# Reading the interface of a minibinder for a YdhG-like protein

The starting design is a 63-residue, three-helix minibinder that sits against strands and loops of its target, a YdhG-like domain-containing protein from Actinomycetes.

Target sequence: MSEPETTPDTTPDTTTDTTPDAEAPGAPTTVDAYVHGFPDGPRQVLEQVHAALRRAVPGGEEKIRYGMPAIMFADRYGIHFAGWKKHVGLYPVGELDPDLEAEIAPHRAAKDTVQFFYKDPVPYDLIERVARALAARHRA

Starting design: QKYFSYETLIEILEAMAIRGGPNASIFEILEILRKLAPKYGIPNFNEDKVIDKFFKIIDKLEN

Backbone model:
């Protein structure tokens, strides 16, 4: 709020392509349909992210919200993930306890936006712990 | 040629989120913004920050 304007990025790679892979189905209505529309590499990552979120929120309602898979913690609160050309994004990832934040901070692309690149090892256990922590805040 | 401020981009984002509700697609919104921003002198905006703001907007609309 105190910043007059967010600068794009002072590094040479500010033009990150966030366009979804063109292989995704047109308007999928289930999370499985969304994920299965991706090419093998990204699809395998998305499947494991989906599995991690399901472990974190057993029995959570799954739906497509805002064009993205979502696993719901409560009526109006959930976590979303999306496949992009080079990474999977996780949204929103708000405030976390300090120890968990220290683990997730290298993966933050913006205040509440977390991303994991397909070319790197994706930390599915961390994703599960983050989602579990976020879900628990709505029960406390 | 007029320059597109980040605040103007956010105003457009908010209007599209309000219009579409849960059926709004962030992917379609970003496609629109990608076409608009270069025409107004912002050829490369930070899409991760736009998505971040999108979730703040919808949180306020839904909660």
């Amino acid at each position: 709020m105190s910043e007059p304007e967010t600068t794009p990025d002072t590094t040479p790679d500010t033009t990150t392509d966030t366009t979804p892979d063109a292989e995704a189905p047109g308007a999928p209505t289930t999370v499985d349909a969304y994920v299965h529309g991706f090419p093998d590499g990204p699809r395998q990552v998305l499947e494991q992210v989906h599995a991690a979120l399901r472990r974190a929120v057993p029995g959570g309602e799954e739906k497509i919200r805002y064009g993205m898979p979502a696993i719901m913690f409560a009526d109006r609160y959930g976590i979303h993930f999306a496949g992009w050309k080079k990474h999977v994004g996780l949204y929103p990832v708000g405030e976390l306890d300090p120890d968990l934040e220290a683990e997730i901070a290298p993966h933050r692309a913006a205040k509440d936006t977390v991303q994991f690149f397909y070319k790197d090892p994706v930390p599915y256990d961390l994703i599960e712990r983050v989602a579990r922590a976020l879900a628990a805040r709505h029960r406390a | 040629q007029k320059y597109f401020s980040y605040e103007t981009l956010i105003e457009i984002l908010e209007a599209m989120a309000i219009r579409g509700g849960p059926n709004a697609s962030i992917f379609e919104i970003l496609e629109i913004l990608r076409k608009l921003a270069p025409k107004y002198g912002i050829p490369n905006f930070n899409e991760d920050k736009v998505i971040d703001k999108f979730f703040k907007i919808i949180d306020k609309l839904e909660n």

The binder's helix 2 and the loop before it meet target Y66, M68 and W84. Helix 3 runs from the target's A109–T113 loop, across target H80, Y91 and P92, to target R65 and R76.

All structures and binding effects here come from computation rather than measurement. Each candidate is compared with the reference, the best design so far, and its changes are kept only if it becomes the new reference. Residues belong to the binder unless marked as the target's.

## Helix 3 and the target's loops

What follows from E47L+N63T, when E47 in helix 3 has no lasting target contact and the terminal N63 rests against target R76 and Y77?

Predicted affinity decreases. The binder shifts, L47 reaches target W84, and T63 loses the terminal contacts. The new hydrophobic contact apparently does not compensate for the rearrangement, but neither change can be singled out.

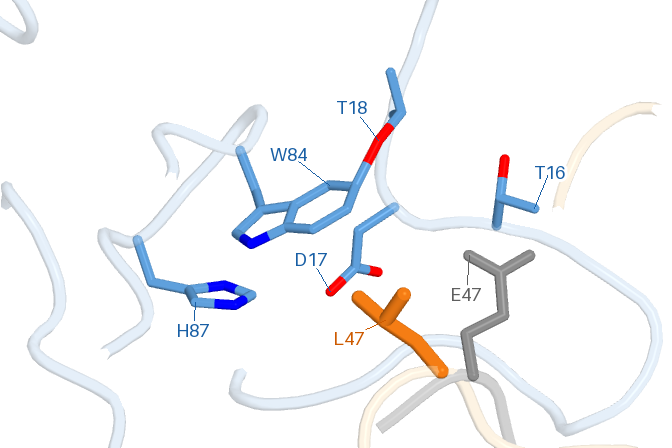
E47L is shown with the old side chain in gray, the new one in orange, and target residues including T18, W84 and H87 in blue. The close-ups each come from a single predicted structure, whose polar contacts are dashed; only those that persist from model to model count as bonds in the text.

Loop residue P22 touches target Y66 and shares a backbone hydrogen bond with it, while D48 in helix 3 touches target A109. How does P22K+D48A fare?

Predicted affinity is essentially unchanged. K22 keeps the backbone bond without the packing. A48 adds packing and a backbone hydrogen bond to target T113, while I51 leaves target W84. Gains and losses may cancel.

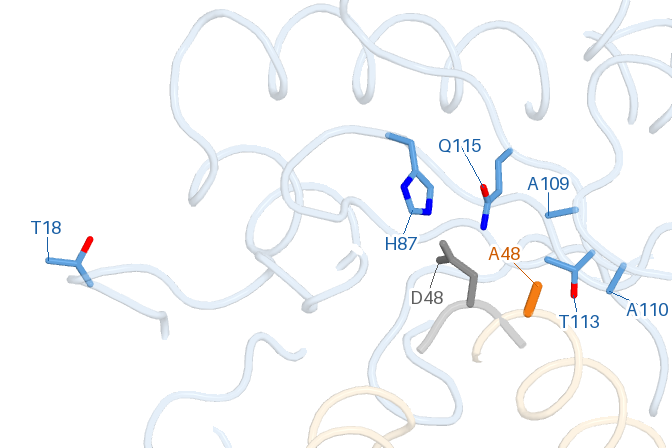
D48A is shown near target A109, A110, T113 and Q115.

Y6 in helix 1 has no steady target partner. D52 in helix 3 lies against target A110–D112, hydrogen bonding to the backbone of target D112 and T113 and to that threonine's side chain. Given the nearby negative charge of target D112, what does Y6K+D52K do?

The candidate comes out far behind in the prediction, with no reliable placement. Lysine would relieve the charge repulsion, but it cannot accept hydrogen bonds as aspartate does, which probably matters more.

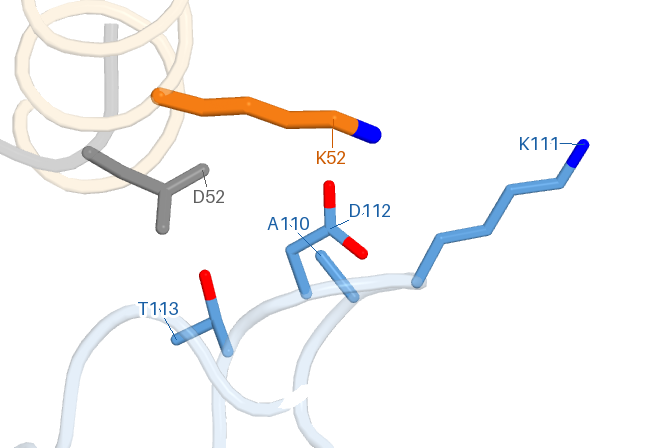
D52K is shown beside target A110, K111, D112 and T113.

I26 in helix 2 touches target M68 and bonds to the backbone of target Y66, and loop residue I42 makes no steady contact. D48 meets target A109, and K49 grazes target A110. What is the effect of I26L+I42V+D48A+K49E?

Predicted affinity increases, and this candidate becomes the reference. L26 retains its contacts, A48 adds a backbone hydrogen bond to target T113, and D52 gains a bond to the backbone of target K111. The pose shifts, taking L30 and I51 off target W84. A closer fit to the loop may help, but the same bonds appear with P22K+D48A without a gain, so D48A cannot take the credit alone.

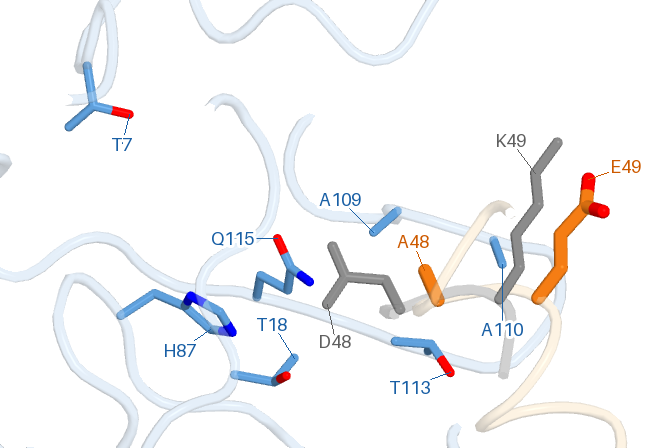
D48A+K49E is shown near target A109, A110 and T113.

## Helix 2 and the flanks of the interface

In this reference, F27 in helix 2 touches target T19, P20 and W84, and E47 hydrogen bonds to target T18. D52 grips the target's K111–T113 backbone, and F54 leans on target Y66. Where does F27M+E47L+D52E+F54I land?

It is computed to be strongly unfavorable, and no dependable complex emerges. Glutamate keeps the charge of D52 but may be too long for its hydrogen bonds. Losing both aromatic rings could also contribute.

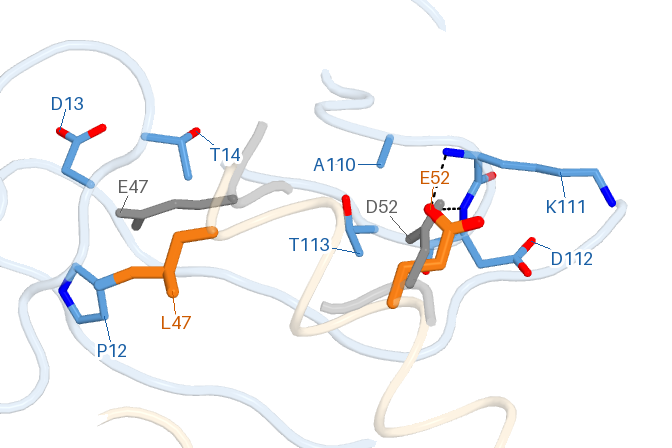
D52E+E47L is shown with target P12–T14 and A110–T113.

Q1 has no regular target contact, while F27 lies against target T19, P20 and W84. What happens with Q1N+F27K?

The pair comes out ahead in the prediction and is carried forward as the reference. K27 keeps only target W84, and a shift brings L30 back to that ring. Lysine can lay its long chain and positive charge against tryptophan, which may suit this site, though the contacts do not clearly explain the gain or separate the changes.

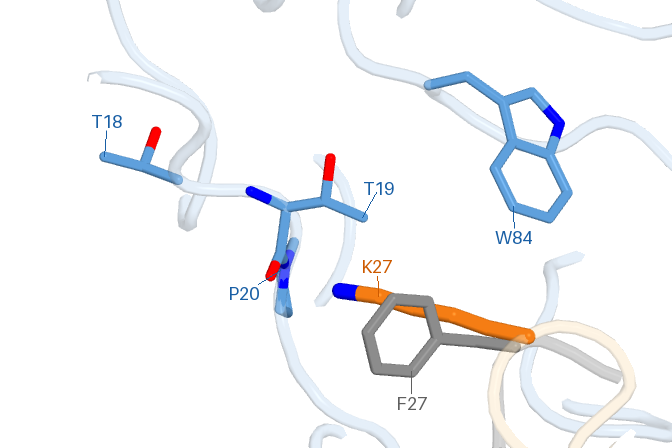
F27K is shown with target T18, T19, P20 and W84.

R19 in helix 1 lacks a steady target partner, and N63 now hydrogen bonds to target R76 and Y77. How does R19K+N63Q compare?

The prediction stays about level. K19 remains unengaged and Q63 loses the terminal contacts, suggesting that they contribute little.

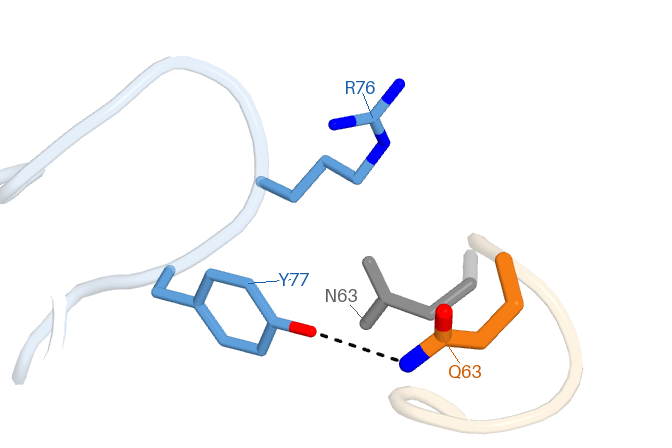
N63Q is shown beside target R76 and Y77.

## The face of helix 3 and its surroundings

F55 in helix 3 nestles among target M68, H80, Y91 and P92, and K56 forms a salt bridge with target D112. With P22 bonded to target Y66 and K27 against target W84, what does P22Y+K27M+F55V+K56H bring?

Predicted affinity decreases sharply. In a shifted pose, V55 reaches only target P92 and Y22 just brushes target Y66. M27 stays on target W84, and H56 trades the salt bridge for a hydrogen bond. Valine is probably too small to fill the ring's place, although the other changes may share the cost.

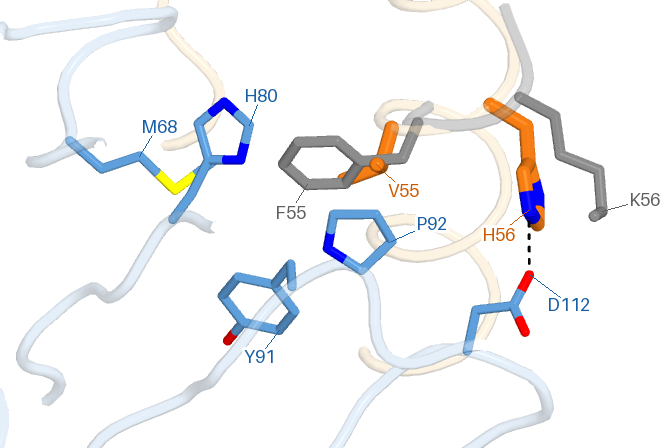
F55V+K56H is shown with target M68, H80, Y91, P92 and D112.

E49 skims target A110, and D52 hydrogen bonds along target K111–T113. What comes of E49R+D52Y?

The changes are computed to be highly unfavorable, leaving the binder's position uncertain. A bulky tyrosine is unlikely to reproduce the bonds of a compact carboxylate, and arginine further alters the local charge.

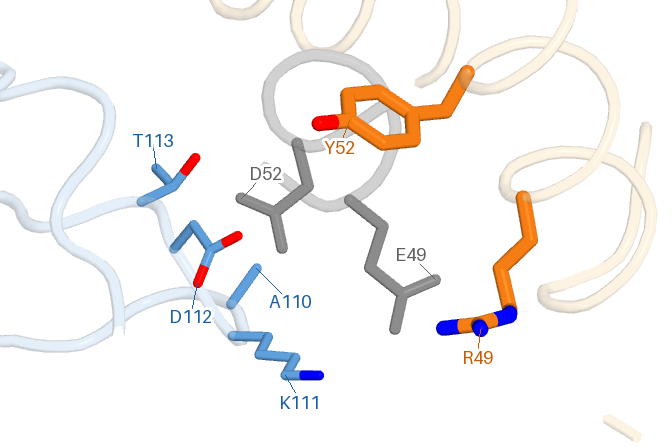
D52Y+E49R is overlaid on the reference pose beside target A110–T113.

P22 and helix 3 residue I58 both engage target Y66, A48 fits against target A109 and T113, and E28 in helix 2 has no stable contact. How does P22G+E28R+A48L+I58K turn out?

It comes out behind in the prediction. The binder moves, L48 loses target T113, G22 loses the backbone bond, and the K56 salt bridge breaks, though K58 still touches target Y66. Leucine may crowd the target's loop, and glycine may loosen the binder's.

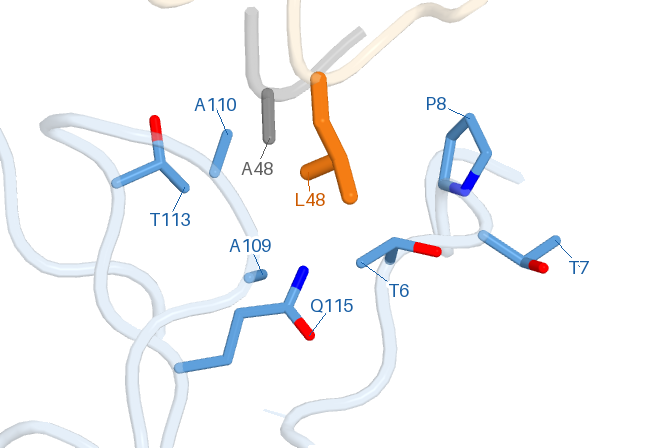
A48L is shown near target A109, A110, T113 and Q115.

Loop residue S25 brushes target Y66 and G67, E28 is unengaged, L30 touches target W84, and F55 fills the patch around target Y91. What does S25Q+E28R+L30F+F55P do?

A large decrease in predicted affinity follows, with no trustworthy pose. Proline removes the F55 ring and lacks the backbone NH that a helix needs, making it the likeliest cause.

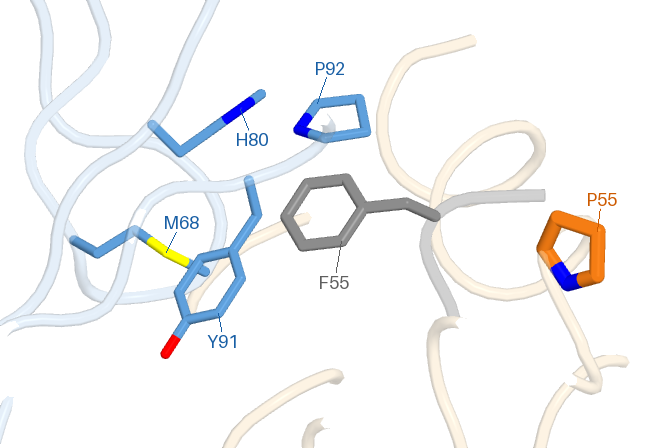
F55P is overlaid on the reference pose with target M68, H80, Y91 and P92.

Loop residue A24 grazes target Y66 and G67. Along helix 3, A48 and E49 face the target's A109–T113 loop, and I51 touches target Y91. What is the result of A24S+A48L+E49S+I51R?

This candidate falls far behind in the prediction and cannot be placed reliably. Arginine may force a long, charged side chain into a hydrophobic contact, adding to any crowding from L48.

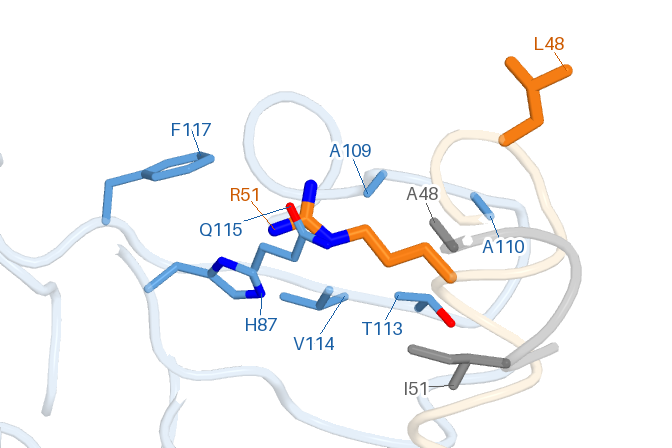
A48L+I51R is overlaid on the reference pose near target H87, A109, T113 and Q115.

Neither R34 nor L36 in helix 2 holds a steady target contact. How does the prediction respond to R34K+L36I?

It hardly moves. Neither new residue engages the target, and both preserve the old chemistry, which probably explains the tolerance.

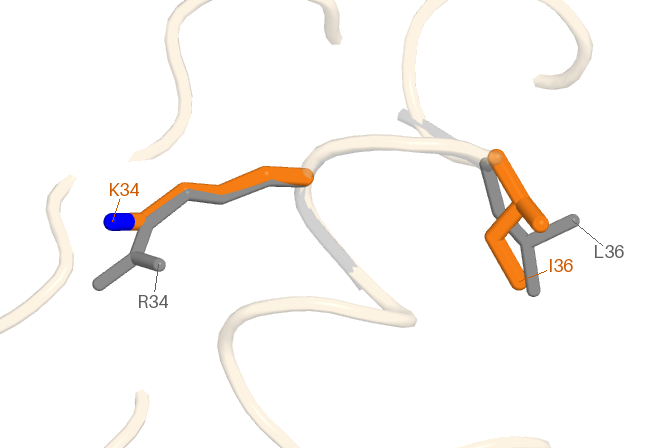
R34K+L36I is shown with no target residue close enough to draw.

## Around target Y66 and along helix 3

P22 bonds to the backbone of target Y66, and I58 rests against the same residue. What happens with P22V+I58H?

Predicted affinity stays about the same. V22 keeps the bond and adds packing, while H58 maintains the contact. A backbone bond needs no particular side chain, which may give position 22 some freedom.

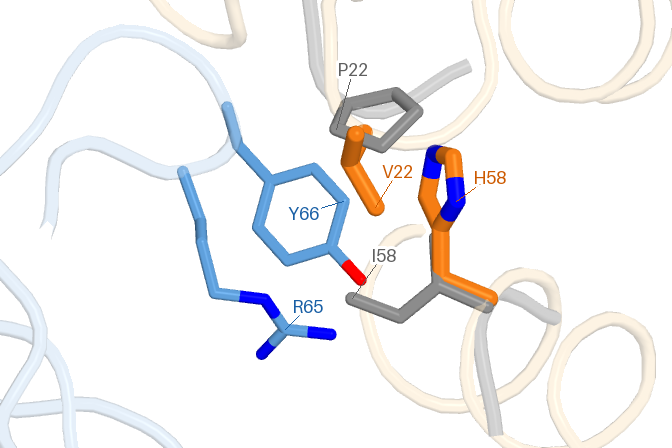
P22V+I58H is shown with target R65 and Y66.

With D52 bonded along target K111–T113 and I58 against target Y66, how does D52Q+I58Y fare?

The pair is computed to be very unfavorable. Y58 retains its contact, and Q52 still bonds to the backbone of target K111, but the bonds to target D112 and T113 disappear. That loss is the likely cause, since a longer, neutral amide is a poor substitute for aspartate in this geometry.

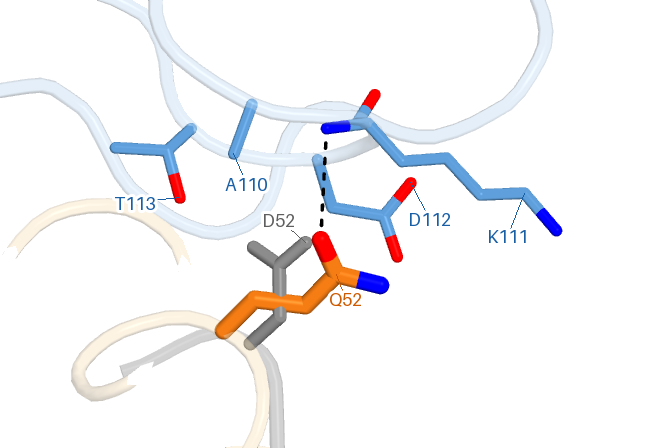
D52Q is shown beside target A110–T113.

Loop residue G21 lightly touches target Y66, while F55 sits among target M68, H80, Y91 and P92. What follows from G21H+F55P?

Predicted affinity decreases greatly, and no convincing pose is found. Proline again probably empties the patch and distorts helix 3, though replacing glycine could also strain the binder's loop.

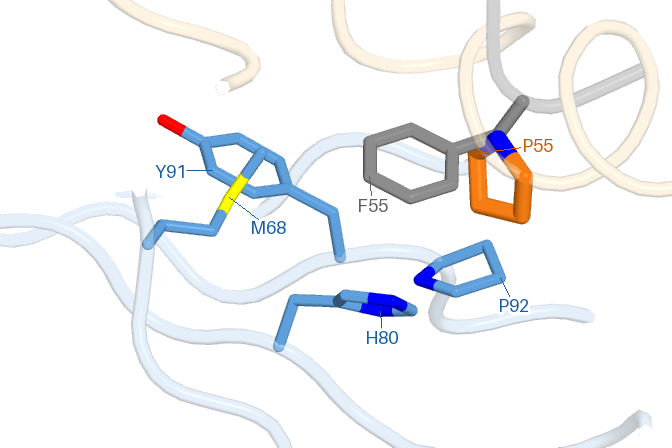
F55P is laid onto the reference pose among target M68, H80, Y91 and P92.

G21 and P22 adjoin target Y66, and D52 holds target K111–T113. E62 in helix 3 forms a salt bridge with target R65, bonds to target Y66 and touches target R76. Where does G21A+P22L+D52E+E62T stand?

It comes out far behind in the prediction, with its placement unresolved. Glutamate may again overshoot at position 52, and threonine cannot supply the E62 salt bridge. Their separate effects remain unknown.

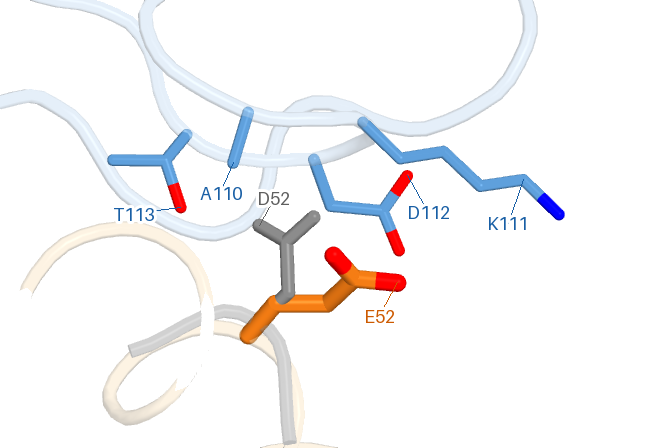
D52E is shown next to target A110–T113.

Y6 and helix 2 residue E31 lack steady contacts, S25 skims target Y66 and G67, and I58 touches target Y66. What does Y6F+S25N+E31K+I58L yield?

The changes are computed to be roughly neutral. L58 preserves the hydrophobic contact, F6 stays unengaged, N25 remains peripheral, and K31 only grazes target D21. The central interface appears undisturbed.

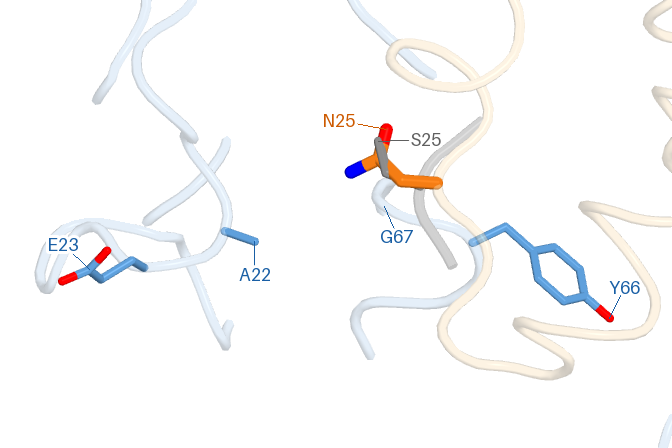
S25N is shown near target A22, E23, Y66 and G67.

## What the target wants from a binder

The best design carries Q1N+I26L+F27K+I42V+D48A+K49E. It comes out far ahead of the start in the prediction, with a confidently modelled interface.

Final design: NKYFSYETLIEILEAMAIRGGPNASLKEILEILRKLAPKYGVPNFNEAEVIDKFFKIIDKLEN

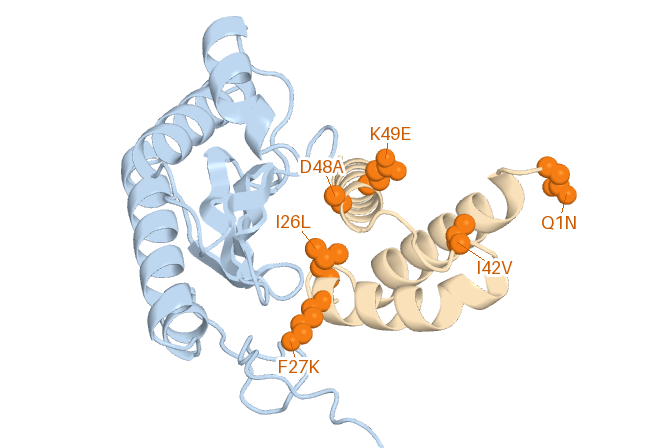
The final complex is shown with the target in pale blue, the binder in pale orange, and side chains that differ from the start as orange spheres.

The predictions favor an intact helix 3 with aspartate at 52 to bond along target K111–T113, and phenylalanine at 55 to cover target M68, H80, Y91 and P92. Every candidate replacing either falls far behind, although always alongside other changes. Small A48 and hydrophobic I51 appear to suit the neighboring surface, while F54 against target Y66 and the K56 and E62 salt bridges complete this face.

On helix 2, the favored design sets L26 against target M68, and K27 and L30 against target W84. There is more latitude at positions 22, 58 and 63: candidates with lysine or valine at 22, histidine or leucine at 58, or glutamine at 63 hold level.

The predictions argue against longer side chains at 52, even an acidic one, and against valine or proline at 55. More tentatively, they also disfavor bulk at 48 and a charged residue at 51.